Researcher: The target is an HTH MarR-type domain-containing protein from Pseudomonadota: MHEVSLMVAKIFNREVRDFELTRSQWQVLYLLYTEGPLTQTQIAERLLMAKPPLGKIVDRLEDASWVERMPDASDKRVKRVVLTGRIRPLLPELENVVEQIEEILLDGIPIEERDRLIGQLQRVRANLRQRLFDQG

The starting nanobody is: QVQLVESGGGLVQAGGSLRLSCAASGFTDEPVSEYWYRQAPGKEREWVAAIFIYNGIIEYADSVKGRFTISRDNAKNTVYLQMNSLKPEDTAVYYCYVIDVGKYWGQGTQVTVSA

Predicted starting complex, target first:
Amino acid sequence: MHEVSLMVAKIFNREVRDFELTRSQWQVLYLLYTEGPLTQTQIAERLLMAKPPLGKIVDRLEDASWVERMPDASDKRVKRVVLTGRIRPLLPELENVVEQIEEILLDGIPIEERDRLIGQLQRVRANLRQRLFDQG
Amino acid sequence: QVQLVESGGGLVQAGGSLRLSCAASGFTDEPVSEYWYRQAPGKEREWVAAIFIYNGIIEYADSVKGRFTISRDNAKNTVYLQMNSLKPEDTAVYYCYVIDVGKYWGQGTQVTVSA
């Protein structure tokens, strides 16, 4: 599991290196695309990253006009990160890179076994998310 | 040339309703985000409602939740703000704001809510 995760990260970095964005930057942009505006704390939690490294990633994305920070309606001290229109031509590529990596991962696995494997991994993920985010 | 044209403002009694419209033209692509702001006399412009067009998420400021509804007609490239249960403190100039590659403001439409 851990080694597979590290190898996936290396393959991802190779597939996106021509786009002038790091894997972490792609992950932030994709997360904002799928979940909408989020605070930096929420982004850090979703990506399982520490707040200071995430803040630097968001700073670079904002400096390059991929995102903007806007004040939260409830708490002016809190900023939400929103996508700009610069991302529009790249959104299909964000999703396509994920699909291509999945095809690499599943190569040589018969189609009839793929759904079973995916279901088992989803169950493992659900068990982990329950322990990470199940707080009373 | 990008243009944002607001309409639907006016005078209404407390408890009444108004529907604001913001028609957008001159964009080559659909905007990614659209907002309503308001500015009361002597106050800073404040965020009221947003629609994030790329994923359909909608958000409201706490002061208007449950009373205001933002919606969009994609075919007309028009965003609406349905304002119900209006209060005198909702009196303000309401502005449409669009984020795309650039940032664009409308001219504003006056909403006045009398006691």
């Amino acid at each position: 599991m851990h080694e597979v995760s590290l190898m996936v990260a290396k393959i991802f970095n190779r597939e996106v290196r021509d786009f002038e964005l790091t894997r972490s930057q792609w992950q932030v942009l994709y997360l904002l695309y799928t979940e909408g505006p989020l605070t930096q704390t929420q982004i850090a939690e979703r990506l399982l990253m520490a707040k200071p490294p995430l803040g630097k990633i968001v700073d670079r994305l904002e400096d390059a006009s991929w995102v903007e920070r806007m004040p939260d309606a409830s708490d002016k001290r809190v900023k939400r990160v929103v996508l700009t229109g610069r991302i529009r031509p790249l959104l299909p590529e964000l999703e396509n890179v994920v699909e291509q990596i999945e095809e690499i991962l599943l190569d040589g696995i018969p189609i009839e076994e793929r759904d079973r494997l995916i279901g088992q991994l989803q169950r493992v993920r659900a068990n982990l998310r329950q322990r990470l985010f199940d707080q009373g | 040339q990008v243009q944002l044209v607001e309409s639907g403002g006016g005078l209404v009694q407390a408890g009444g309703s108004l529907r604001l419209s913001c028609a957008a033209s001159g964009f080559t692509d659909e905007p990614v985000s659209e907002y309503w702001y308001r500015q009361a006399p002597g106050k800073e412009r404040e965020w009221v409602a947003a629609i994030f067009i790329y994923n359909g998420i909608i958000e409201y400021a706490d002061s208007v939740k449950g009373r205001f509804t933002i919606s969009r007609d994609n075919a007309k490239n028009t965003v609406y703000l349905q304002m119900n249960s209006l209060k005198p403190e909702d009196t303000a100039v309401y502005y449409c704001y669009v984020i795309d590659v650039g940032k664009y403001w409308g001219q504003g439409t006056q909403v006045t809510v009398s006691a």

Where is the site?

Modeller: It spans target helices (L32, Y33, G85 to R88, L91), strands (E68, M70, R80, V82, L83) and loops (G36, P37, A73, T84). Numbering is sequential along each chain, with no antibody scheme. Every structure and outcome here is computed, and none is measured.

Researcher: What does V32A+F52Y+I53V do to the nanobody?

Modeller: The starting design has no reliable docking position, so the old contacts are unknown. Predicted binding is stronger, and this candidate becomes the template for further swaps. A32 in CDR1 rests on target T84 and Y52 in CDR2 on target P37, while V53 finds no steady partner. No single swap can take the credit.

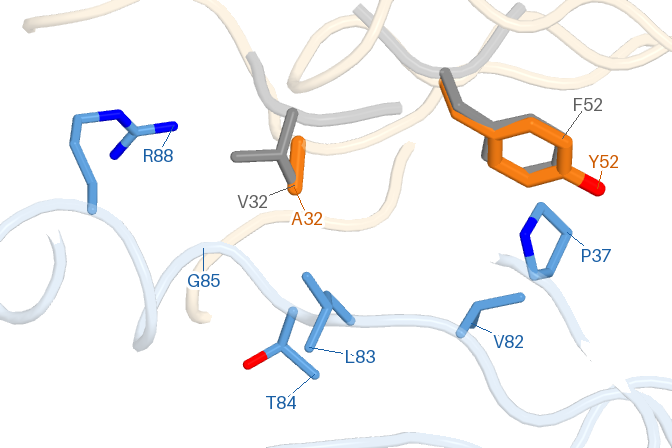
V32A and F52Y near target P37 and T84, with old side chains gray, new ones orange and target residues blue. The close-ups each come from a single predicted structure, whose polar contacts are dashed; the text counts only contacts that most of the models share.

Researcher: What about E59I?

Modeller: E59 in CDR2 forms a salt bridge with target R80. The swap is expected to reduce affinity sharply, so the template stays. The nanobody no longer docks convincingly, probably because isoleucine cannot pair with arginine's charge.

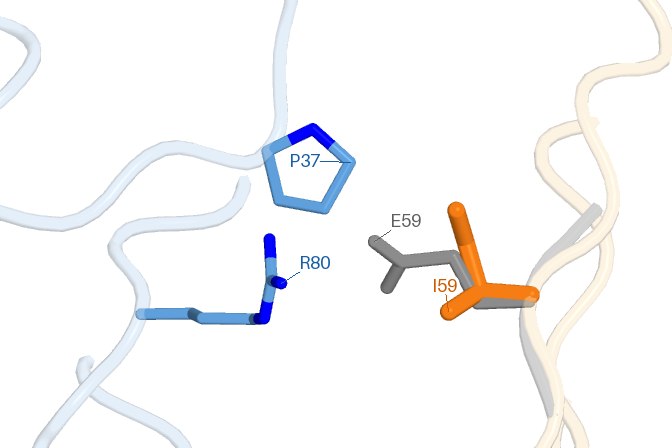
E59I laid onto the earlier design's pose, beside target P37 and R80.

Researcher: And D100V, in CDR3?

Modeller: D100 makes a salt bridge with target R88 and a backbone-to-backbone hydrogen bond with target G85. Predicted binding is much weaker, with no dependable placement, and D100 stays. Valine has the same backbone groups, so the missing charge is the likelier cause.

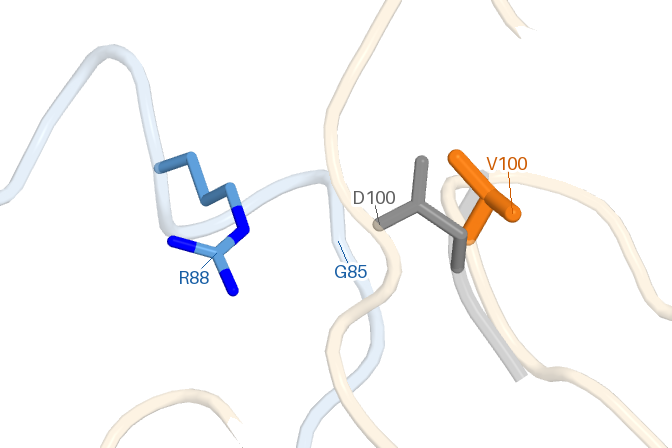
D100V beside target G85 and R88.

Researcher: How does Y52N fare?

Modeller: The template's Y52 lies against target P37. This candidate has far weaker predicted binding and is dropped. Its placement is uncertain, perhaps because asparagine lacks the broad ring that suits packing against proline.

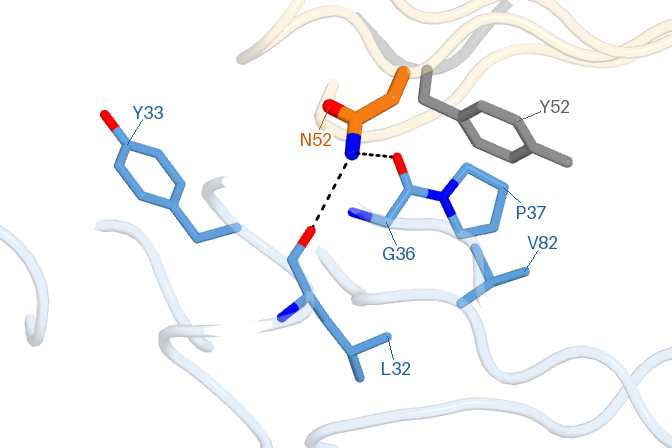
Y52N near target G36, P37 and V82.

Researcher: What happens with D29V+P31W+I99L?

Modeller: In CDR1, D29 leans on target R88 and P31 grazes it, while I99 in CDR3 contacts target M70 and T84. Together the swaps are expected to reduce affinity greatly, and none is kept. No clear complex emerges to show which is responsible.

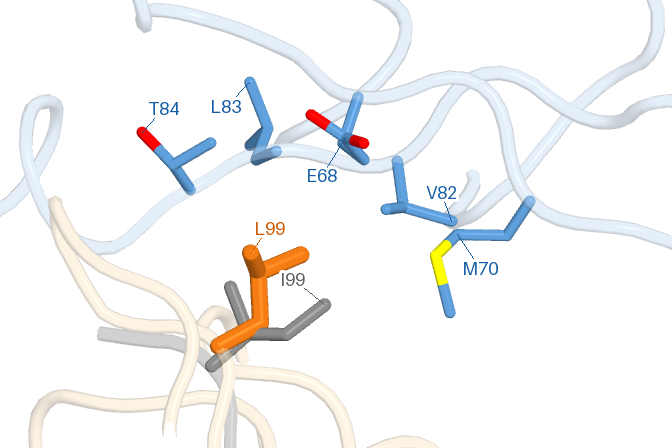
I99L near target M70, V82 and T84.

Researcher: And P31W alone?

Modeller: The binder's P31 only brushes target R88. Predicted binding is weaker, with no settled docking position, so proline stays. That faint contact explains little; proline may shape the loop, or tryptophan may be too bulky.

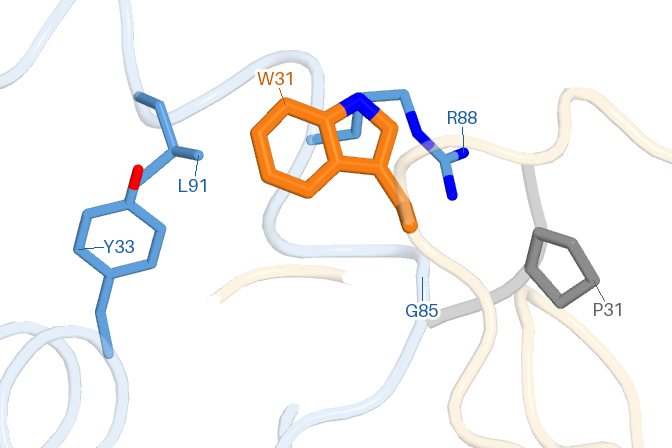
P31W laid onto the earlier design's pose, near target Y33, R88 and L91.

Researcher: What comes of N55M+E59Y+D100N?

Modeller: N55 in CDR2 hydrogen-bonds to the backbone of target Y33 and G36, while E59 and D100 pair with target R80 and R88. Much weaker binding is predicted, leaving the template unchanged. The candidate cannot be placed reliably, plausibly because both salt bridges go, though the effects are inseparable.

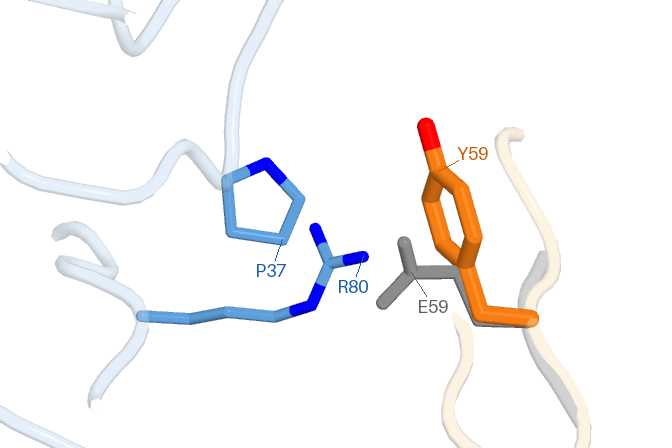
E59Y laid onto the earlier design's pose, beside target P37 and R80.

Researcher: How about D100Y?

Modeller: This replaces the aspartate that holds target G85 and R88. It is expected to reduce affinity steeply and is discarded. Docking is uncertain, suggesting that an aromatic ring is no substitute for the charge.

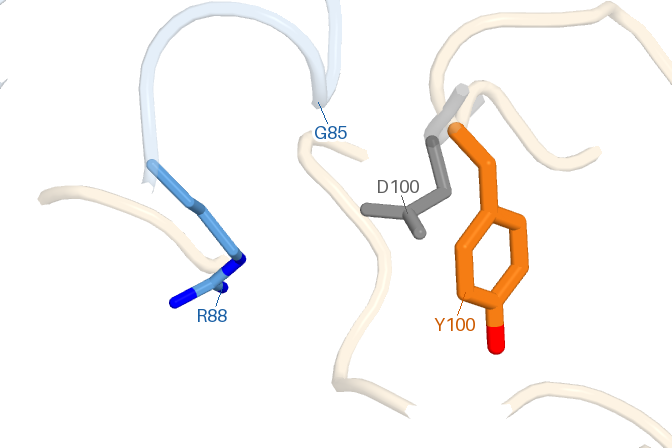
D100Y beside target G85 and R88.

Researcher: What does Y54F do?

Modeller: Y54 in CDR2 sits against target Y33 and L83. The swap is expected to enhance affinity and joins the template. F54 keeps both contacts and adds target I87, R88 and L91. Without its hydroxyl, the ring probably settles more easily into this largely hydrophobic patch.

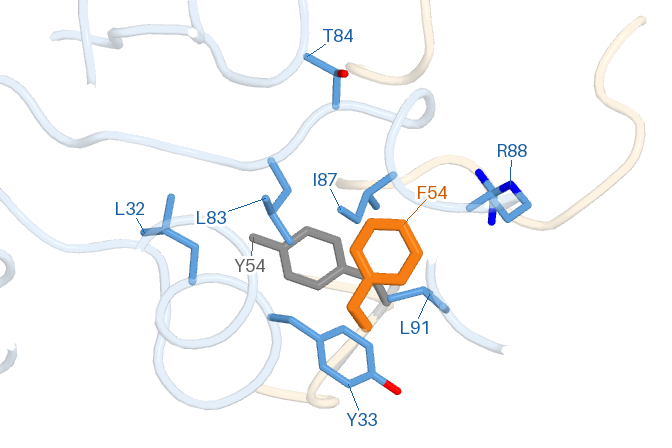
Y54F among target Y33, L83, I87, R88 and L91.

Researcher: And I57Y?

Modeller: I57 in CDR2 skims target E35 and G36. Predicted binding is essentially unchanged, so the template keeps isoleucine. Y57 reaches target P37 and binder Y52 gains target V82, but these extra contacts bring no evident benefit.

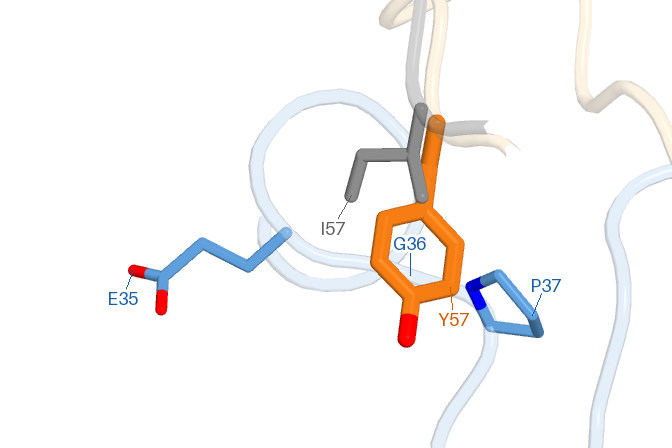
I57Y beside target E35, G36 and P37.

Researcher: What about Y52K?

Modeller: The template's Y52 still rests on target P37. With lysine, predicted binding is far weaker, and the swap is rejected. No convincing complex forms; a flexible, positive chain probably replaces the ring poorly, especially near target R80.

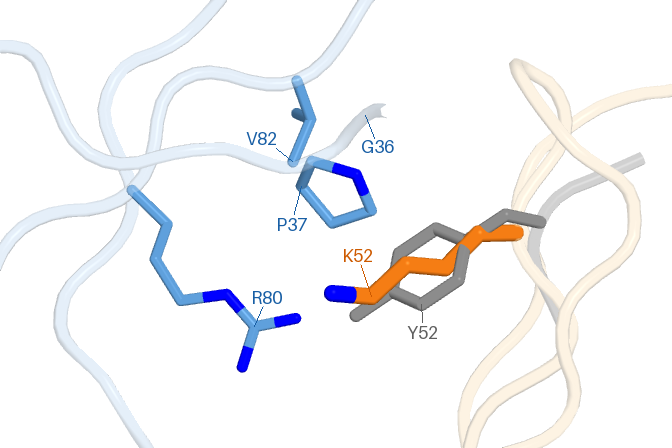
Y52K laid onto the earlier design's pose, near target P37, R80 and V82.

Researcher: How does S33A+N55Q+Y97L fare?

Modeller: S33 in CDR1 has no steady contact, N55 hydrogen-bonds to target G36's backbone, and Y97 in CDR3 lies on target M70. Stronger predicted binding makes this candidate the template. Q55 hydrogen-bonds to target L32's backbone and contacts target Y33 and G36, while A33 and L97 just graze target V82 and M70, respectively. Binder Y52, F54 and V101 gain target V82, G85 and R86, in that order, although F54 leaves target L83 and binder K103 loses its salt bridge to target E68. Glutamine's longer reach may help, but its effect is not isolated.

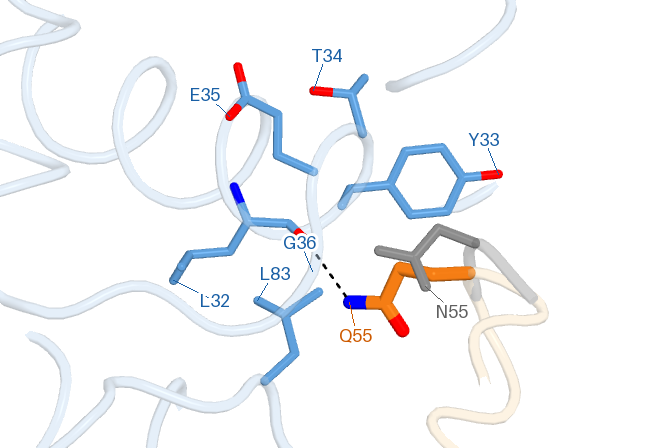
N55Q near target L32, Y33 and G36.

Researcher: What happens with Y35I+Y52I+L97I?

Modeller: Y35 in CDR1 presses on target M70, which L97 brushes. Y52 contacts target P37 and V82 and hydrogen-bonds to target R80. The combination is expected to reduce affinity greatly, so the template stands. I35 keeps target M70, I97 loses it, and I52 touches target P37, M70 and V82 without the hydrogen bond. Other contacts shift, with binder I99 and K103 leaving target M70. Losing Y52's ring and hydroxyl may contribute.

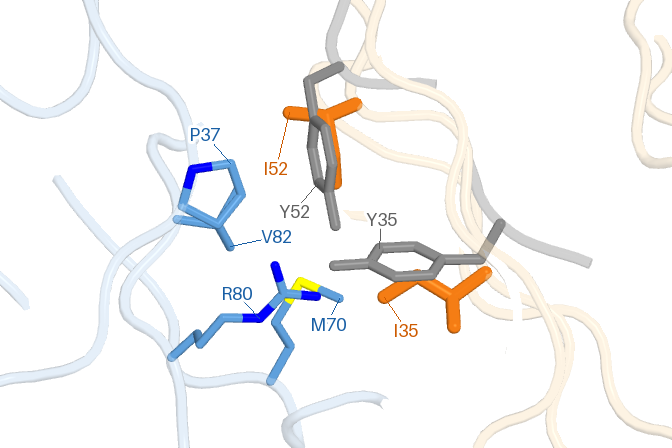
Y52I and Y35I near target P37, M70, R80 and V82.

Researcher: And A32F?

Modeller: The binder's A32 sits against target T84. Predicted binding is much weaker, and alanine stays. F32 touches target L83, T84, G85, I87 and R88, but binder F54 loses target G85 and I87, and Q55 loses target Y33. The new ring seems to compete for space that F54 already fills.

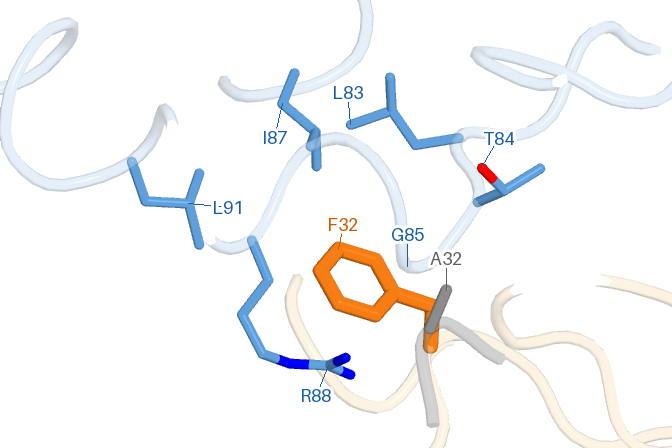
A32F among target L83, T84, G85, I87 and R88.

Researcher: What does Y52K do on this template?

Modeller: Here Y52 engages target P37, V82 and R80. Far weaker binding is again predicted, so tyrosine remains. The nanobody has no reliable placement, presumably because lysine again sacrifices ring packing and brings like charges together.

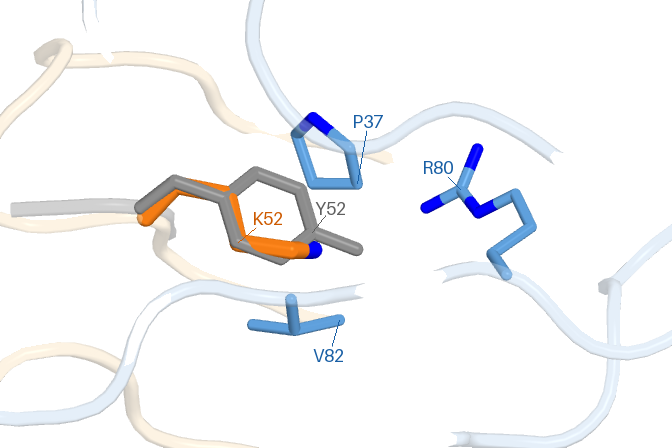
Y52K beside target P37, R80 and V82.

Researcher: How about Y35I+I99W+D100T?

Modeller: Binder Y35 and I99 share target M70, I99 also touches target T84, and D100 holds target G85 and R88. These swaps are expected to reduce affinity and are not kept. I35 retains target M70, W99 contacts target E68 and T84, and T100 keeps only the backbone bond. Target R88 loses its salt bridges with binder D100 and D29 but gains one with binder E30, which may cushion the loss. The individual effects remain unresolved.

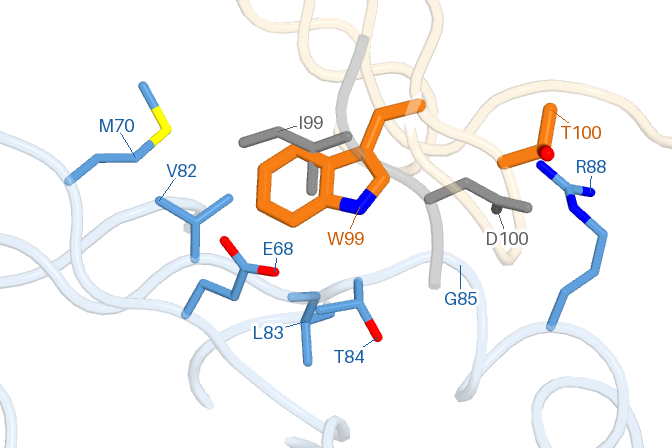
I99W and D100T near target E68, M70, T84, G85 and R88.

Researcher: Which design comes out best overall?

Modeller: The template carrying V32A+S33A+F52Y+I53V+Y54F+N55Q+Y97L. Its predicted binding is far stronger than the starting design's, though confidence in the interface is only moderate. Its sequence is: QVQLVESGGGLVQAGGSLRLSCAASGFTDEPAAEYWYRQAPGKEREWVAAIYVFQGIIEYADSVKGRFTISRDNAKNTVYLQMNSLKPEDTAVYYCLVIDVGKYWGQGTQVTVSA

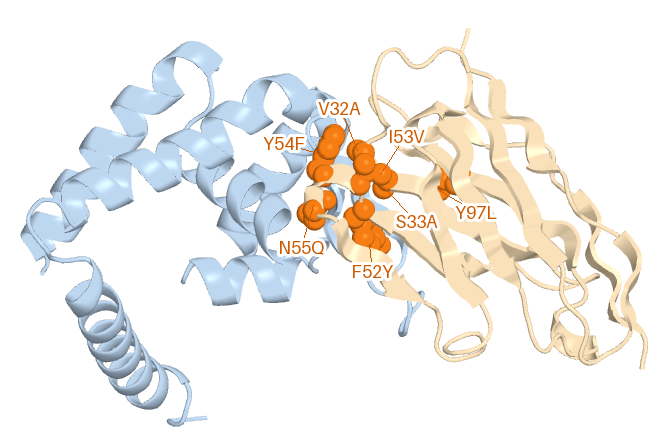
The whole final complex, with the target pale blue, the binder pale orange and side chains that differ from the start as orange spheres.

Researcher: So what does this target want from a binder?

Modeller: The predictions favor acidic partners for its arginines: binder E59 for target R80, and binder D100, supported by D29, for target R88. They also favor two rings in CDR2, tyrosine at 52 against target P37, V82 and R80, and phenylalanine at 54 among target Y33, I87 and L91. Binder position 32 does best small, beside target T84. Q55 on the target backbone and Y35 and I99 on target M70 round out the interface, although the evidence for them comes only from combined swaps.

The predictions argue against neutralizing binder position 59 or 100, removing the ring at 52, or putting bulky aromatics at 31 or 32, even where the larger side chain touches more of the target.